User: What is the target, and where does the binder sit?

Expert: The target is a nucleotidyltransferase from Cyanobacteriota. A 74-residue minibinder lays its second and third helices against a helical surface of aromatic, polar and charged side chains. All structures and binding outcomes here are computed, not measured.

User: The target sequence is: MSRSIQLYLKDILNSIRKIKQYMSHKTQSELLEDEQAFDAVVYNLQIIGEATKKIPEDIRNRQSQIEWKNIIGIRNIITHAYFSIDDEVVWDIIQTKLDPLQSCIETILETENLENNIE

The starting binder is: SPMTREELIQLVERKKQELLQAVRSGKSREEIIEAYDEAMEAILQLQNEAGDPQKALEMFPKMKKEFAEELKKQ

Co-folded model of the target and the binder:
Amino acid sequence: MSRSIQLYLKDILNSIRKIKQYMSHKTQSELLEDEQAFDAVVYNLQIIGEATKKIPEDIRNRQSQIEWKNIIGIRNIITHAYFSIDDEVVWDIIQTKLDPLQSCIETILETENLENNIE
Amino acid sequence: SPMTREELIQLVERKKQELLQAVRSGKSREEIIEAYDEAMEAILQLQNEAGDPQKALEMFPKMKKEFAEELKKQ
């Protein structure tokens, strides 16, 4: 696994960590009322999508429990027809999808770290 | 060769202007989505390659606001 791919994997983990920090001690309505925190959550979700595009498909395919197309297309998932953010979908993603993704990325970093052993 | 911080900021700004121009010129929804994704990719490069996540997070809300304003004009 190349150094750049490792950095994108770590970007995903860092963005998940940041989202959890912005959510910390907040209800859904409290997050929505905090425009800066909500913008930061939406930003980091989109960064996760962009970074995921940089992970080779063969690596992604070895982790079939993750719906990678939904992660890559996360902007489409979280937006209505006129690019307005669907706060219910955003909340559902942060409550249900981030932990499985975090575990998956950690597994990839552990199992696909072939860069140290391959020339 | 790696882009400098200033070059990456200029890339983000250029991709934002391309997105706004795609909206102004009535490009398809698919074309506008692609331009948006390219702007987000540039922002990721600024965050990671220039090591400037604060500037990247600063530029995202500005892009979101300008994009929403441009959509309203249409």

Each step mutates the current lead, meaning the best binder so far. Does the Met40Val variant lose affinity?

Expert: Yes, predicted affinity falls, so the starting design stays. Met40, on binder helix 2, rests against target Tyr43 and Gln46. With valine, the complex cannot be modelled reliably. A short, branched side chain may fail to reach that surface, and valine is also less suited to helices.

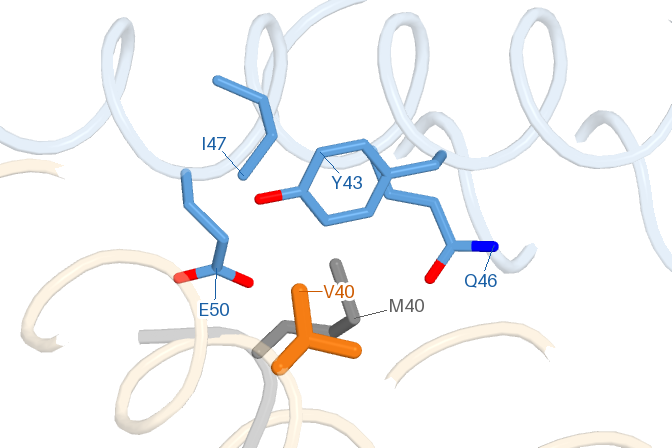
Met40Val is shown with the old side chain in gray, the new one in orange, and target Tyr43, Gln46, Ile47 and Glu50 in blue. The close-ups each come from a single predicted structure, whose polar contacts are dashed; some don't hold up in repeat predictions, and the text doesn't count them.

User: Does Leu57Lys give better affinity than the current lead has?

Expert: No, poorer affinity is predicted. Leu57, on binder helix 3, lies against target Ala40 and Tyr43. The lysine variant has no dependable placement, plausibly because burying a charge on this nonpolar patch is costly.

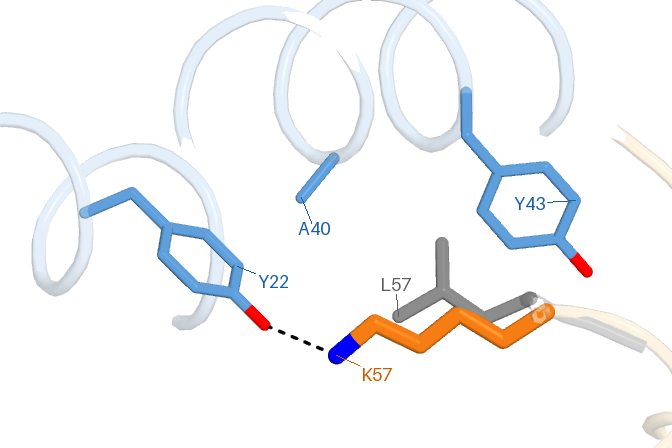
Leu57Lys is shown with target Tyr22, Ala40 and Tyr43.

User: Assume Met40Phe is introduced. Is binding predicted to drop?

Expert: No, it is predicted to rise sharply, and this becomes the current lead. Phenylalanine keeps methionine's contacts with target Tyr43 and Gln46 and adds Ile47 and Glu50. Its broad, rigid ring probably fills the space between the proteins more completely.

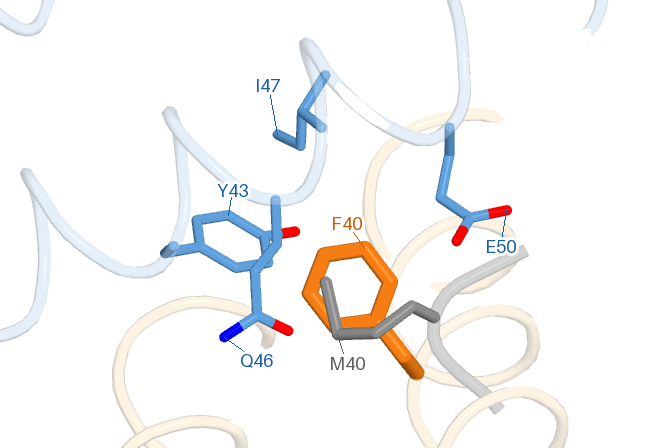
Met40Phe is shown with target Tyr43, Gln46, Ile47 and Glu50.

User: What would you expect Tyr36Asn to do to binding, if anything?

Expert: I expect it to weaken binding greatly. Tyr36, on binder helix 2, hydrogen-bonds to target Gln46 and presses against both it and Arg75. Asparagine makes no lasting contact. Although it can form hydrogen bonds, it seems too short to span this gap.

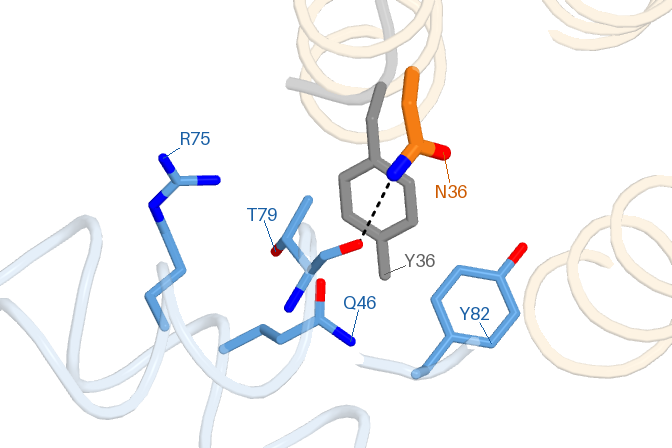
Tyr36Asn is shown with target Gln46, Arg75, Thr79 and Tyr82.

User: Good or bad for binding: Ala56Trp?

Expert: Very bad, by prediction. Ala56, on binder helix 3, only grazes target Tyr43, and tryptophan leaves no trustworthy bound arrangement. The large ring may crowd the interface or disturb the binder's own packing.

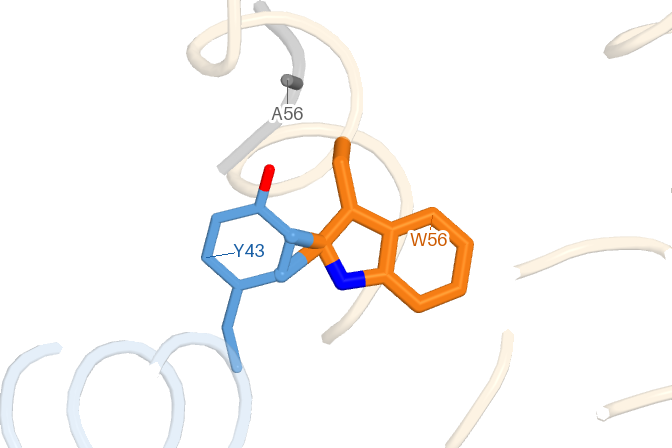
Ala56Trp is shown with target Tyr43.

User: Does the Ala68Leu variant lose affinity?

Expert: No, it gains predicted affinity and becomes the current lead. Ala68, on binder helix 3, has no consistent target contact, whereas leucine reaches target Tyr82, likely covering part of its ring. Binder Tyr36 also gains a hydrogen bond to that tyrosine and contact with target Thr79, while binder Ile33 meets target His80. Binder Asp37 no longer sits near the like-charged target Glu50, though binder Phe40 gives up target Ile47 and Glu50.

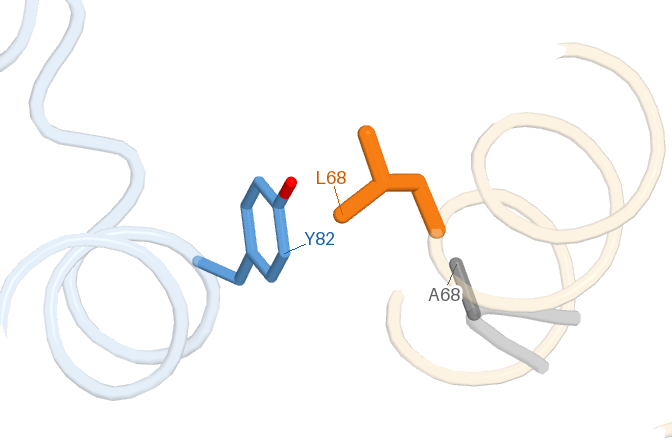
Ala68Leu is shown with target Tyr82.

User: Does Pro61Ser give better affinity than the current lead has?

Expert: Yes, predicted affinity improves, and the mutation is carried forward. Pro61, on binder helix 3, touches target Asp39. Serine keeps that contact and adds a hydrogen bond, while binder Lys64 settles against target Phe38 and Val42. The gain could come from the new bond, from relieving the helix of a proline, or both.

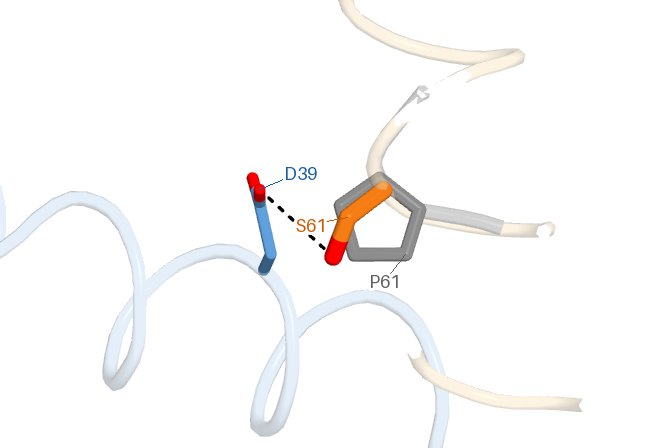
Pro61Ser is shown with target Asp39.

User: Assume the next step introduces Leu68Ile. Is binding predicted to drop?

Expert: No, it is predicted to stay level, so leucine remains. Both side chains lean on target Tyr82, suggesting that nonpolar bulk matters more here than where the side chain branches.

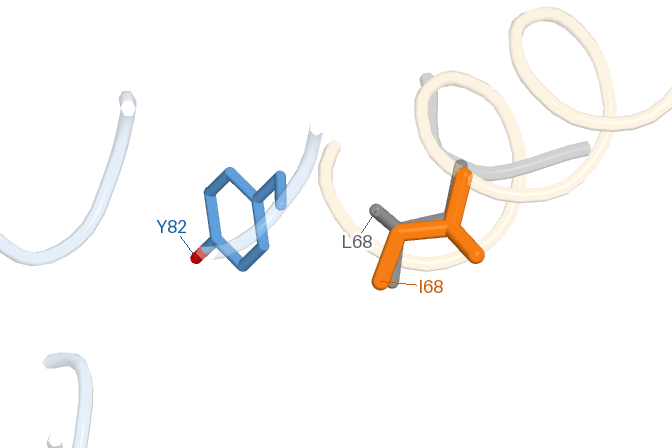
Leu68Ile is shown with target Tyr82.

User: What would you expect Asp37Asn to do to binding?

Expert: It is expected to weaken it. Asp37, on binder helix 2, forms a salt bridge with target Arg75, which neutral asparagine replaces with a hydrogen bond. Binder Tyr36 and Phe40 lose contact with that arginine, and Tyr36 loses its bond to target Tyr82, although Phe40 regains target Ile47. The negative charge probably helps hold the arginine against the binder's rings.

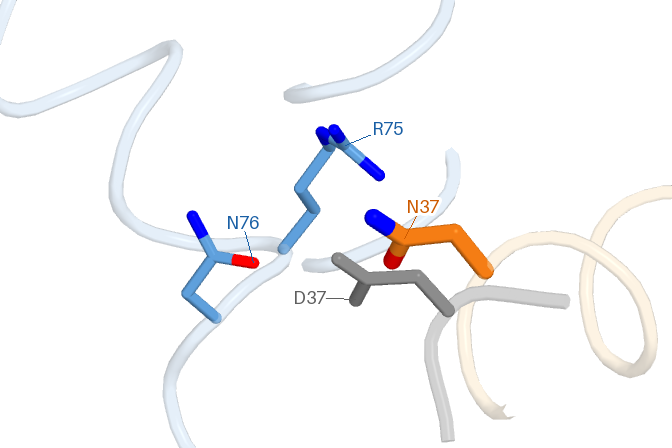
Asp37Asn is shown with target Arg75 and Asn76.

User: Good or bad for binding: Ile33Val?

Expert: Neither, in the predictions, so isoleucine stays. Ile33, on binder helix 2, contacts target His80 and Phe83, while valine contacts target Thr79 and His80. The smaller nonpolar side chain appears to make an even trade.

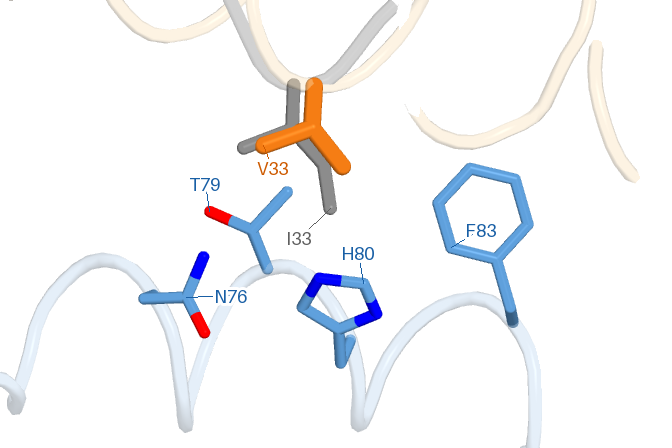
Ile33Val is shown with target Asn76, Thr79, His80 and Phe83.

User: Does the Phe40Leu variant lose affinity?

Expert: Yes, a large loss is predicted. In the current lead, Phe40 meets target Tyr43, Gln46 and Arg75, while leucine meets only target Gln46 and Glu50. Binder Arg29, Ile33 and Tyr36 each lose a contact, and binder Asp37 approaches the negative target Glu50. New contacts with target Lys54 and Tyr8 do not compensate. Together with the methionine and valine results, this suggests that the ring's size and shape matter beyond being nonpolar.

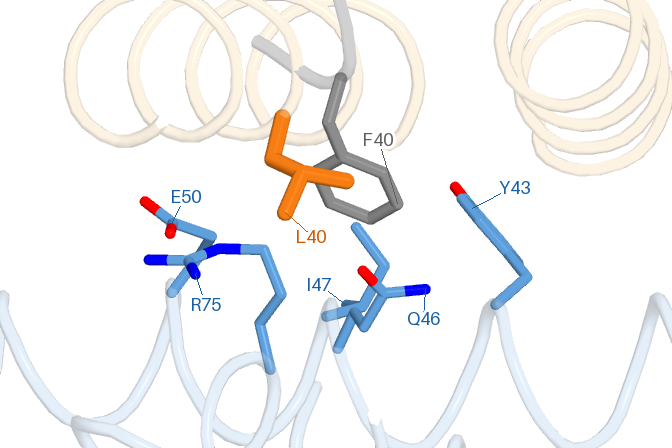
Phe40Leu is shown with target Tyr43, Gln46, Ile47, Glu50 and Arg75.

User: Does Arg29Gln give better affinity than the current lead has?

Expert: No, predicted affinity is about equal, and arginine stays. Either residue reaches from binder helix 2 to lie against target Phe83, so this contact apparently needs no positive charge.

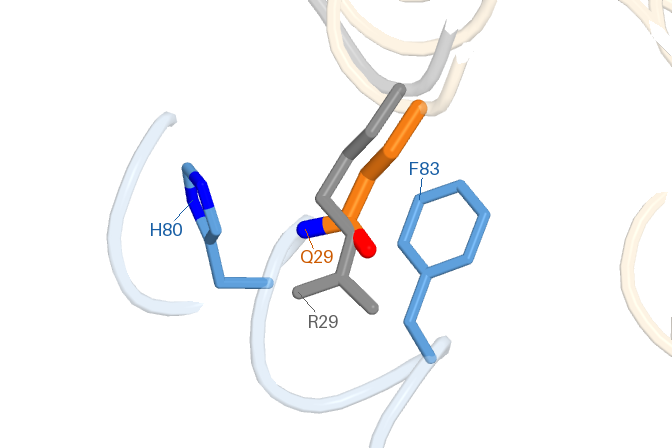
Arg29Gln is shown with target His80 and Phe83.

User: Assume Glu41Asp is introduced. Is binding predicted to drop?

Expert: No, it is predicted to hold steady, and the current lead is unchanged. On binder helix 2, either acid forms a salt bridge with target Arg75 while sitting near the like-charged target Glu50. Binder Ile33 gains target Thr79 and binder Lys64 loses target Val42, but the preserved charge pattern may explain the tie.

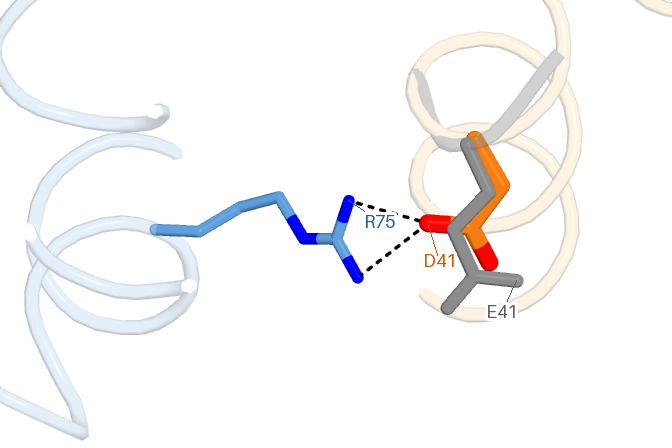
Glu41Asp is shown with target Arg75.

User: What would you expect Ala56Leu to do to binding?

Expert: I expect weaker binding. Leucine, like alanine, only brushes target Tyr43, while binder Leu44, Gln47 and Lys64 lose their packing against target Ile47, Tyr43 and Val42, respectively. As with tryptophan, extra bulk may push neighbouring side chains out of place.

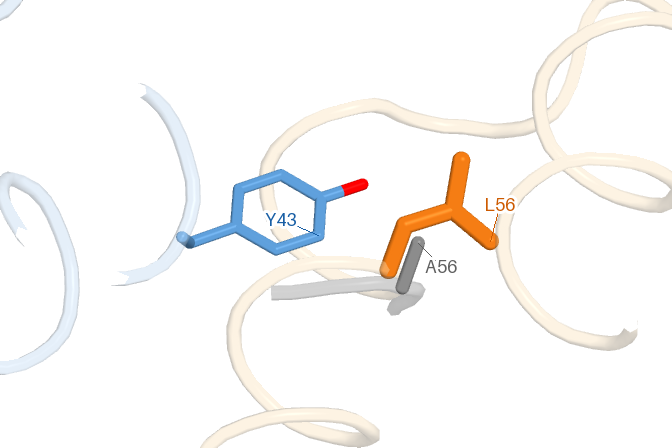
Ala56Leu is shown with target Tyr43.

User: Good or bad for binding: Ile33Gln?

Expert: Bad, as modelled. Glutamine keeps target Phe83 but exchanges target His80 for Arg75. Binder Tyr36 loses target Thr79 and Tyr82, hydrogen bond included, although binder Phe67 picks up target Phe83. Since valine is tolerated, a compact nonpolar side chain here probably supports the nearby Tyr36 better than a long polar one.

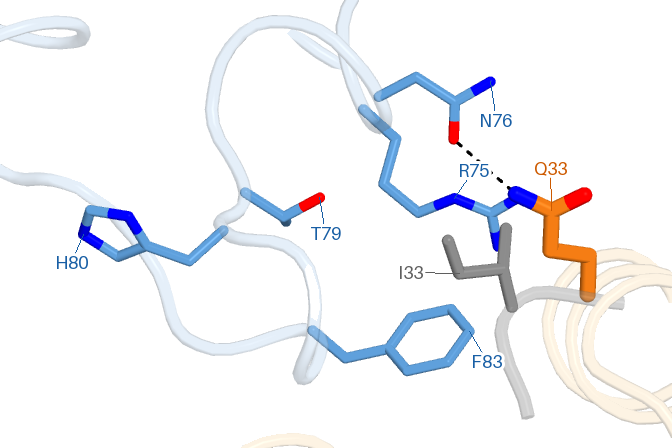
Ile33Gln is shown with target Arg75, Asn76, Thr79, His80 and Phe83.

User: Does the Phe60Val variant lose affinity?

Expert: Yes, predicted affinity falls steeply. Phe60, on binder helix 3, spans target Val42, Tyr43 and Gln46, of which valine retains only Tyr43. Binder Lys64 loses target Phe38 and Val42, and binder Tyr36 loses its bond to target Tyr82. Valine likely leaves a hollow that a new contact between binder Phe67 and target Phe83 cannot offset.

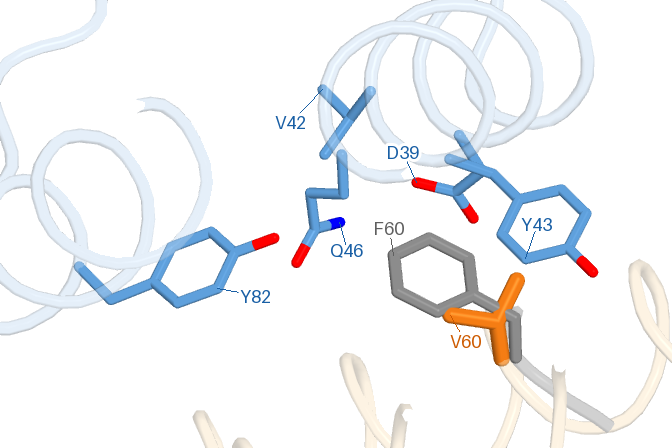
Phe60Val is shown with target Asp39, Val42, Tyr43, Gln46 and Tyr82.

User: Which design ranks best overall?

Expert: The one carrying Met40Phe, Pro61Ser and Ala68Leu. It has a confidently modelled interface and is predicted to bind far better than the start.

Its sequence is: SPMTREELIQLVERKKQELLQAVRSGKSREEIIEAYDEAFEAILQLQNEAGDPQKALEMFSKMKKEFLEELKKQ

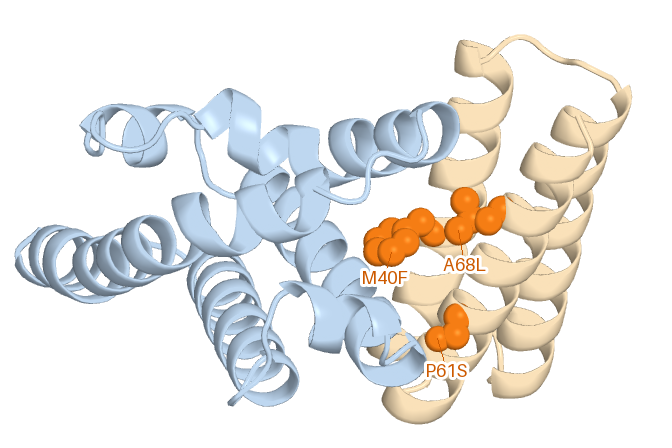
The whole final complex is shown with the target in pale blue, the binder in pale orange, and the side chains changed by Met40Phe, Pro61Ser and Ala68Leu as orange spheres.

User: What does this target want from a binder?

Expert: The predictions favor an aromatic core of binder Tyr36, Phe40 and Phe60, gathered around target Gln46 and extending to target Tyr43, Arg75 and Tyr82. Around that core, they favor binder Leu57 against target Ala40 and Tyr43, leucine or isoleucine at binder position 68 against target Tyr82, and isoleucine or valine at binder position 33 beside target His80. The preferred polar partners are binder Asp37 for target Arg75 and binder Ser61, rather than proline, for target Asp39. Binder position 29 tolerates glutamine, and position 41 accepts either acid.

On the binder, the predictions argue against shrinking any of the three core aromatics, neutralizing Asp37, placing lysine at 57 or glutamine at 33, and adding bulk at Ala56, even though that residue hardly meets the target.